# Side-chain replacements in a minibinder against the molecular chaperone Tir

The target was the molecular chaperone Tir from the Bacteroidota/Chlorobiota group.

Target sequence: MAATRTEEDLDTFQTISNWLGDIGLITTKTDPEDALFVVEDEERGISNLVIDCEDPIVEIQQAIMGVPEGADTEHLFERLLQMNGALVHGAFVLSEDGTQIRFRDTLRLATLDLEELRGTINALHFGLEEYGDELIDLRRSLD

Starting minibinder: SRALRRILELLEAAEAAVAYPEGREEALELLAQAEEEVERSVQSASLEDLRQMLKAIRHVQGLDFGPEGEIPVYRMIRRVKRRIEELEAQ

Folding the sequences together gives this model.
Amino acid sequence: MAATRTEEDLDTFQTISNWLGDIGLITTKTDPEDALFVVEDEERGISNLVIDCEDPIVEIQQAIMGVPEGADTEHLFERLLQMNGALVHGAFVLSEDGTQIRFRDTLRLATLDLEELRGTINALHFGLEEYGDELIDLRRSLD
Amino acid sequence: SRALRRILELLEAAEAAVAYPEGREEALELLAQAEEEVERSVQSASLEDLRQMLKAIRHVQGLDFGPEGEIPVYRMIRRVKRRIEELEAQ
Repeated sequence: MAATRTEEDLDTFQTISNWLGDIGLITTKTDPEDALFVVEDEERGISNLVIDCEDPIVEIQQAIMGVPEGADTEHLFERLLQMNGALVHGAFVLSEDGTQIRFRDTLRLATLDLEELRGTINALHFGLEEYGDELIDLRRSLD
Repeated sequence: SRALRRILELLEAAEAAVAYPEGREEALELLAQAEEEVERSVQSASLEDLRQMLKAIRHVQGLDFGPEGEIPVYRMIRRVKRRIEELEAQ
């Protein structure tokens, strides 16, 4: 029934909202109807992290840096691939039009729990903590 | 199409506005207008136009609109993707 599906969607939204709070993220904007969250934690370097819950997946993304058109990106992409080898969850990815590097992870909604969500957040935090200065230097090298 | 051109113009203007901190509020208004135009046109748009819409929306994804801008961008992406999937399943 449509009403039953709507209640289930709202229960899922509230559950994820509670988990994000348990993880210590500040929710800055939401859309409950479309199950979207924008969250942050400045201390962990998490800025405008978007959690997009669209059955059957939850997509989690944050913008990391822009890539100028025509830049010499061979070294940047090599380093990003090597960094991805160290991440336990998620990856640094290139946008479809090649203009942006994002952190991205996807999780299955049906099996999602607090620890799966926390794992993605911890991986993002680790990536920013371990590689943040290098990412800044790499971005500057494209200028 | 006229709807596609309007959407592309609005997104391009939003990108230009958000290049400066003082332009963020204008950029948010332009994103809202783009979303309204997407909503009005998505059901009647051709597959080719939908793909161009999606590309343009993804181009502005992650620009510094702030949290208020993330929501309409992600909603537009979801809406256009769903329609593309519907047409491709036919």

All structures and binding effects described here were computed, not measured.

Mutant 1. The binder replacements D64Q and R78L together lowered predicted affinity sharply from that of the starting design. Asp64, in a loop, had made no lasting contact, but Arg78 in helix 4 had formed salt bridges with the target's Asp34, Asp52 and Glu54 and a hydrogen bond to the Asp34 backbone. The mutant could not be placed reliably on the target. Losing a positive charge at this acidic cluster was the likelier cause, although the two replacements were not separated.

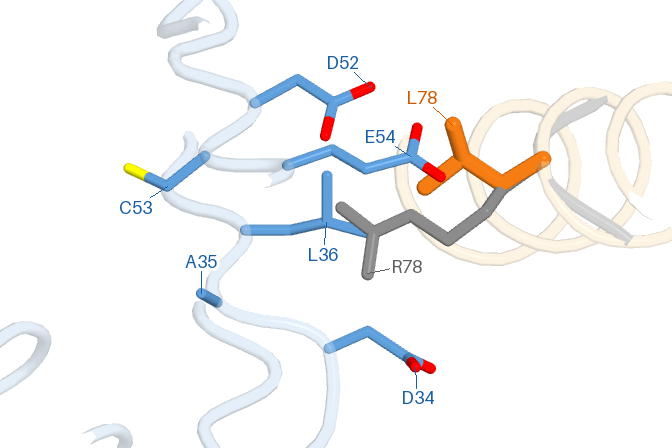
R78L is overlaid on the earlier pose near target Asp34, Asp52 and Glu54, with the old side chain gray, the new one orange and target residues blue. Here and below, any dashes link polar atoms that lie close in one sampled model; the text counts only contacts that most of the models share.

Mutant 2. With E70H in helix 4, the design ranked far lower than the start. Glu70 had rested against the target's Val38 and Val50, whereas histidine met Asn48 and Val50. New contacts from binder His59 to target Thr99 and binder Asp64 to target Asn48 did not compensate. The ring may have fitted the two valines less well than glutamate's flexible chain.

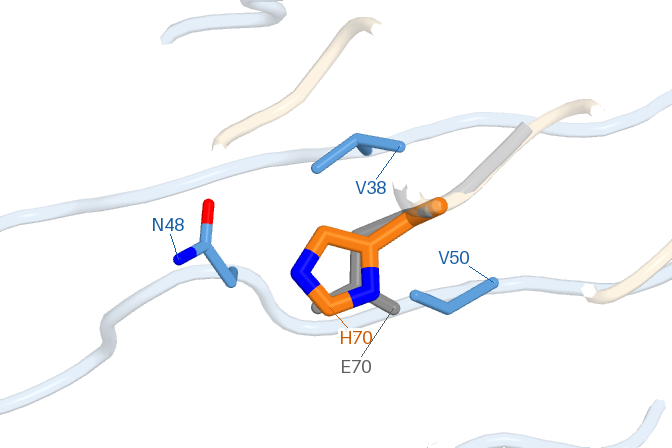
E70H is shown with target Val38, Asn48 and Val50.

Mutant 3. I71G, in helix 4, came out far behind in the prediction. Ile71 had nestled among the target's Lys29, Asp31, Leu36 and Val38, and the glycine version had no dependable bound arrangement. Removing the side chain probably emptied a hydrophobic contact and may also have loosened the helix.

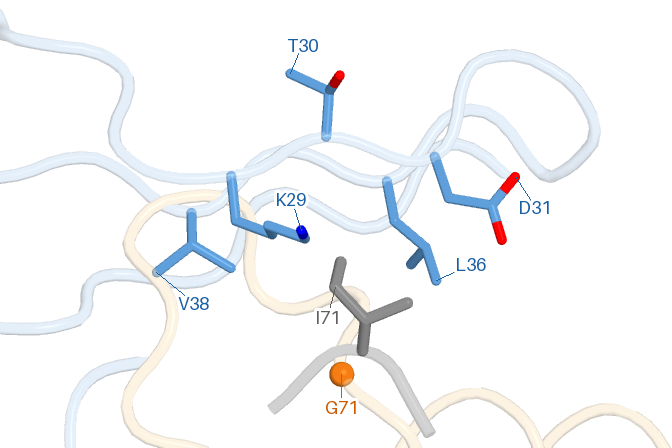
I71G is overlaid on the earlier pose beside target Lys29, Asp31, Leu36 and Val38.

Mutant 4. When E70K and R79K were combined in helix 4, predicted affinity decreased. Lys70 still lay against the target's Val38 and Val50, and position 79 made no persistent contact with either side chain. Lysine's methylene groups may have preserved packing that histidine could not, but the contacts did not explain the remaining loss or show which replacement caused it.

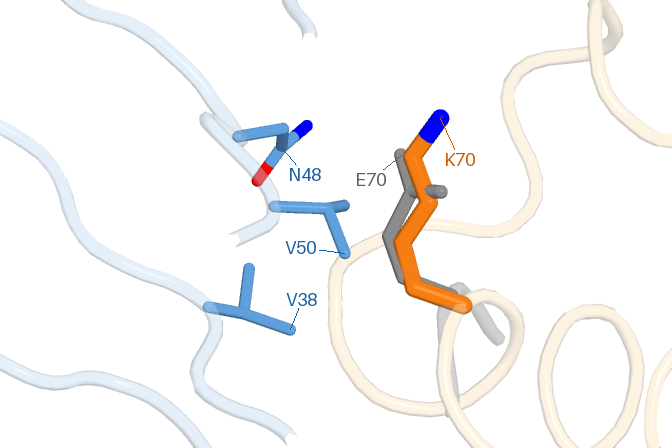
E70K appears beside target Val38, Asn48 and Val50.

Mutant 5. Predicted affinity was much lower with E68K and I71T, both in helix 4. Glu68 had only grazed the target's Lys29, while Ile71 had packed extensively, and no trustworthy complex emerged for the mutant. Together with the glycine result, this suggested that threonine was too small or polar for the target's Leu36 and Val38, though the charge reversal at 68 could have contributed.

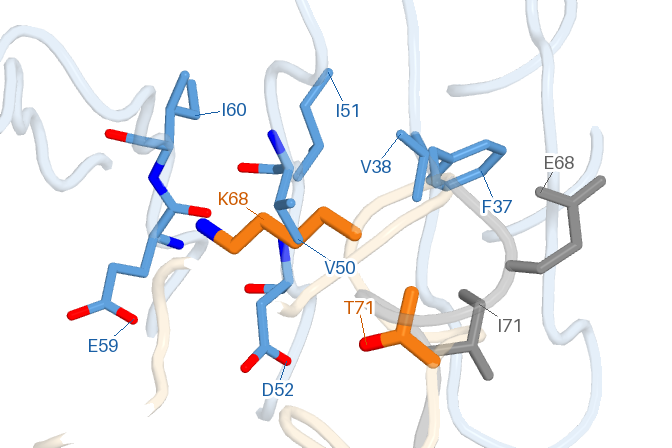
I71T and E68K are superimposed on the earlier pose, with target residues including Phe37, Val38, Val50 and Asp52.

Mutant 6. The loop replacement Q61Y ranked far lower than the starting design. The binder's Gln61 had made a backbone hydrogen bond to target Gln100 and had both packed against and hydrogen-bonded to target Arg102. With tyrosine, the binder's placement became uncertain. A bulky ring presumably could not reproduce the fit of the slender amide.

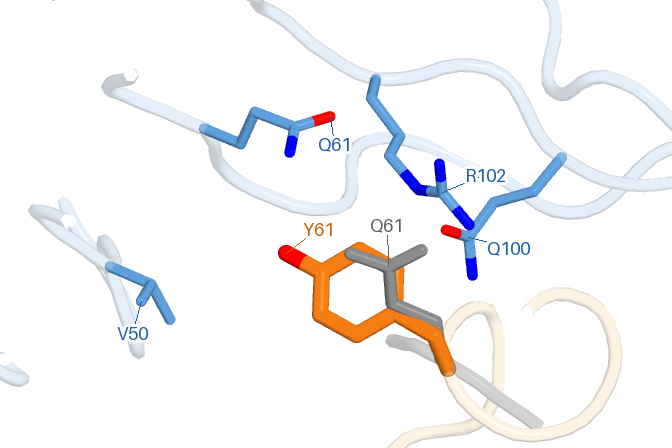
Q61Y is overlaid on the earlier pose near the target's Val50, Gln61, Gln100 and Arg102.

Mutant 7. Pairing E70A with R75K in helix 4 decreased predicted affinity greatly. Ala70 hardly reached the target's Val38 and Val50. Lys75 retained arginine's salt bridge to target Asp31 and its contact with Asp34, adding a salt bridge to Asp34 and packing against Leu36. Lost packing at 70 therefore seemed the more plausible cause, although neither replacement was tested alone.

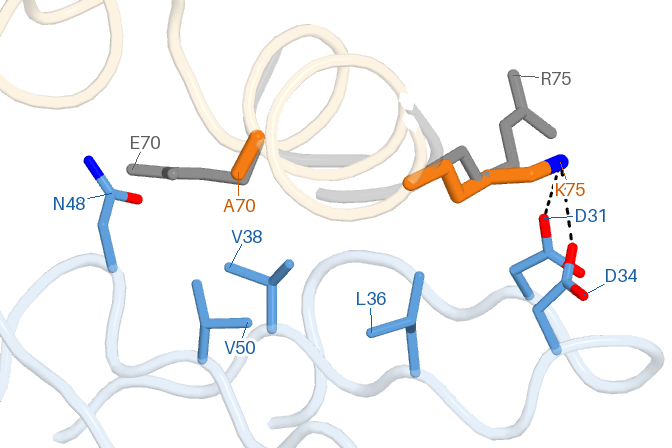
R75K and E70A are shown with target Asp31, Asp34, Leu36, Val38 and Val50.

Mutant 8. The loop replacement D64P came out ahead of the starting design in the prediction. Neither aspartate nor proline touched the target consistently, so the contacts offered no explanation. Proline restricts backbone motion and may have steadied the loop, and removing a negative charge may have suited this acidic target. D64P was carried forward, making this the best design so far.

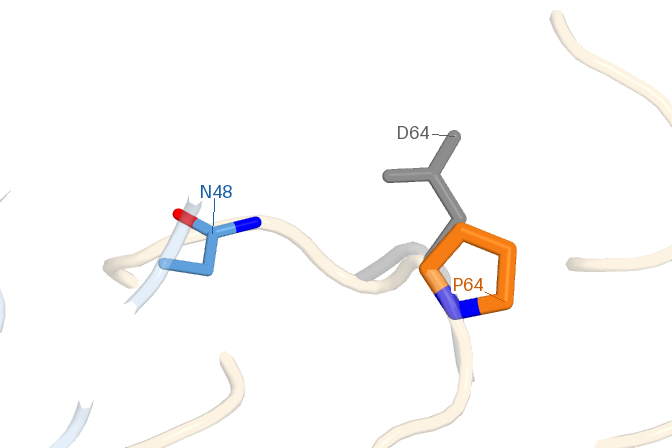
D64P is shown with target Asn48.

Mutant 9. Adding R78E to the D64P design made predicted affinity much lower. Arginine had bridged the target's Asp34, Asp52 and Glu54 from helix 4, whereas the glutamate version gave no reliable binding mode. A carboxylate facing three others would be expected to turn attraction into repulsion.

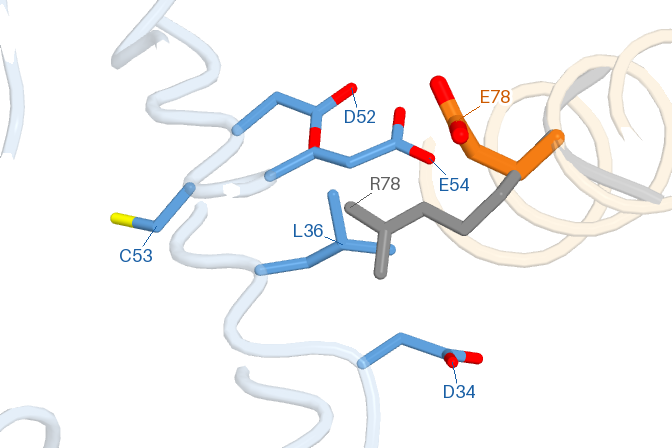
R78E is laid onto the earlier pose beside target Asp34, Asp52 and Glu54.

Mutant 10. Y74F, in helix 4, ranked far lower than the best design so far. Tyr74 had lain across the target's Leu36, Val50 and Asp52 and hydrogen-bonded to the target's Gln61. Phenylalanine lacks only the hydroxyl, yet the complex could no longer be modelled with confidence. The site appeared to need a polar tip as well as a packing surface.

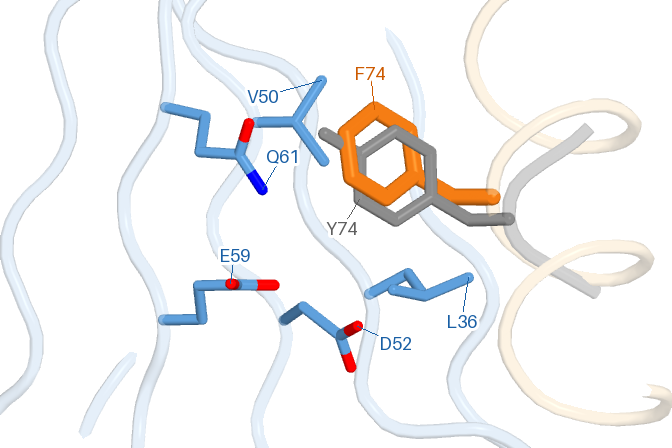
Y74F appears among target Leu36, Val50, Asp52, Glu59 and Gln61.

Mutant 11. P67L and R78G, both in helix 4, together fell far behind in the prediction. Pro67 had sat against the target's Thr28 and Val38, and Arg78 had engaged the acidic cluster. The mutant's position on the target was unresolved. Losing arginine could have accounted for the drop, as with the other replacements at 78, so little could be concluded about leucine at 67.

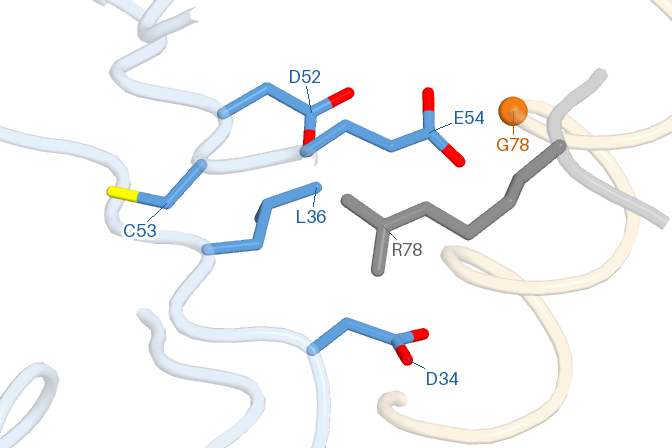
R78G is shown near target Asp34, Asp52 and Glu54.

Mutant 12. With the loop replacement G66V, predicted affinity decreased steeply. Gly66 had merely brushed the target's Asn48, so lost contacts did not explain why the mutant lacked a convincing bound structure. Glycine can adopt backbone angles that are unfavorable for valine, and the loop may have needed that freedom or lacked room for a side chain.

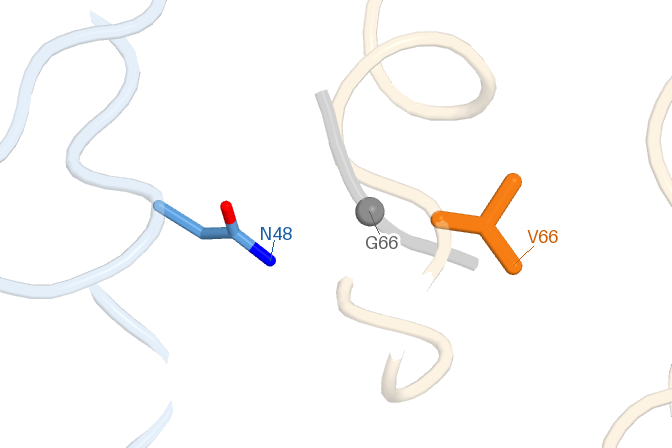
G66V appears beside target Asn48.

Mutant 13. Combining Y74F with R75Q in helix 4 gave a far lower predicted affinity. The pair removed the hydroxyl that had bonded to target Gln61 and the charge that had paired with target Asp31, and no secure placement was found. Because Y74F alone had already caused a large drop, the cost of R75Q remained unknown.

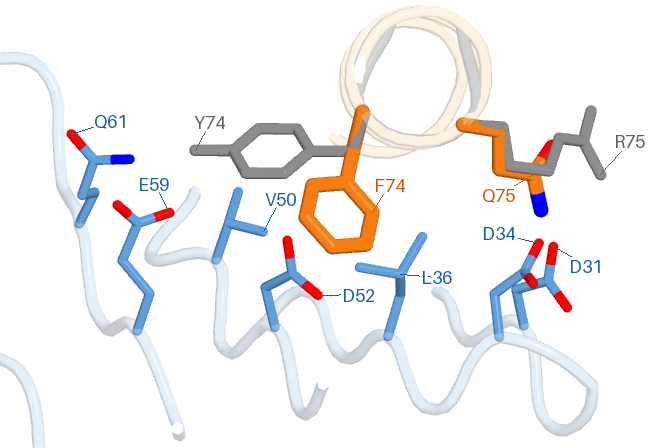
Y74F and R75Q are overlaid on the earlier pose with target Asp31, Asp34, Leu36, Asp52 and Gln61.

Mutant 14. Y74R ranked lower than the best design so far. Arginine kept tyrosine's packing against the target's Leu36, Val50 and Asp52, but exchanged the hydrogen bond to target Gln61 for salt bridges with Asp52 and Glu59. Binder Arg78 also gained contact with target Leu36 and a hydrogen bond to the Cys53 backbone. A polar tip may explain why arginine fared better than phenylalanine, while tyrosine's ring and hydroxyl together apparently suited the site better than extra salt bridges did.

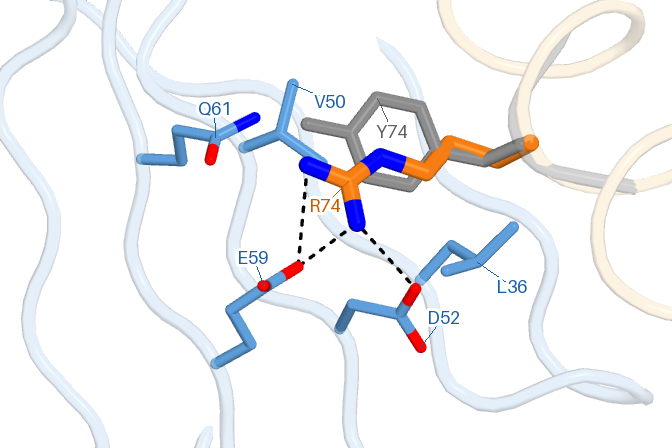
Y74R is shown with target Leu36, Val50, Asp52, Glu59 and Gln61.

Mutant 15. The design carrying R58W in helix 3 and R78Y in helix 4 came out far behind in the prediction. Arg58 had formed a salt bridge with the target's Glu96, and Arg78 with Asp34, Asp52 and Glu54. Neutral aromatic side chains could supply none of these, and the modelled complex was unreliable. Earlier results made position 78 a likely cause, leaving the effect of tryptophan unclear.

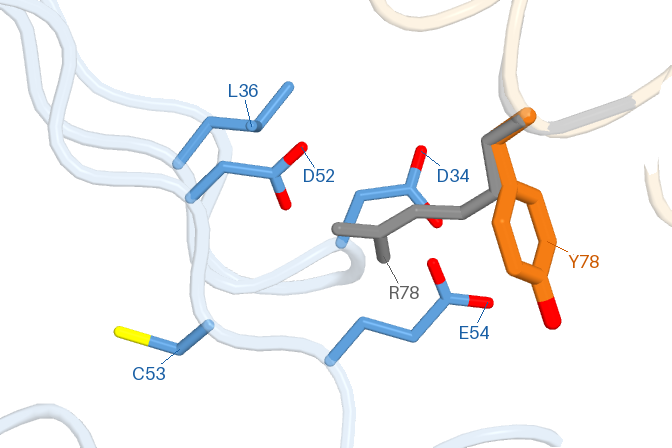
R78Y is superimposed on the earlier pose near target Asp34, Asp52 and Glu54.

Mutant 16. With R58K in helix 3 and K81R in helix 4, predicted affinity increased. Lys58 preserved the salt bridge to target Glu96. Lys81 had scarcely reached target Glu54, whereas Arg81 formed a salt bridge with it, and binder Ile71 gained contact with target Thr30. Arginine's longer reach was a plausible source of the gain, but neither replacement was isolated. Both were kept.

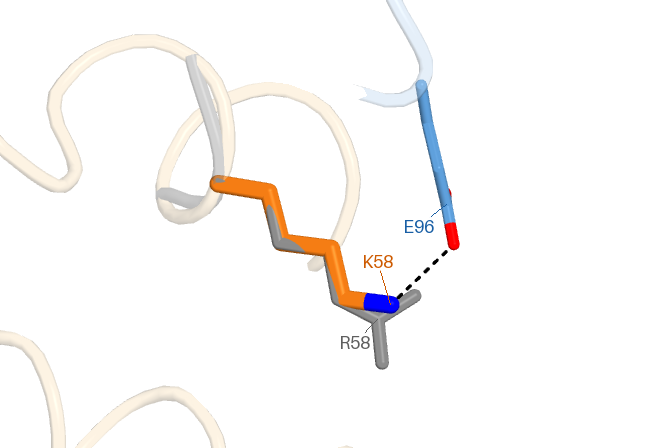
R58K is shown with target Glu96.

The best design overall carried R58K, D64P and K81R. It ranked far higher than the start, and its interface was predicted with confidence.

Final sequence: SRALRRILELLEAAEAAVAYPEGREEALELLAQAEEEVERSVQSASLEDLRQMLKAIKHVQGLPFGPEGEIPVYRMIRRVRRRIEELEAQ

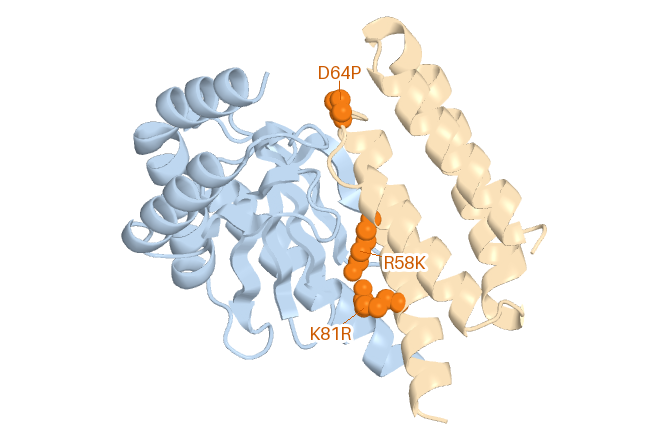
The final complex is shown with the target pale blue, the binder pale orange and the side chains that differ from the start as orange spheres.

Against this target, the predictions favored a helix 4 that combined packing with positive charge. Binder Pro67, Glu70, Ile71 and Tyr74 covered the target strands around Leu36, Val38 and Val50. Position 70 appeared to prefer a long, flexible side chain, 71 a sizeable hydrophobic one, and 74 an aromatic ring bearing a hydroxyl. Arg78 met the target's Asp34, Asp52 and Glu54, flanked by Arg75 at target Asp31 and by Arg81 and Arg82 at target Glu54.

Outside that helix, the favored binder had a basic residue at 58 for target Glu96, His59 bonding to target Asp97, and Gln61 and Gly62 supplying hydrogen bonds along the target's Gln100 and Arg102. Its loop did best with proline at 64 and glycine at 66. The predictions argued against removing or reversing the charge at 78, shrinking 71, dropping the hydroxyl at 74, placing a ring at 61 or 70, and putting valine at 66.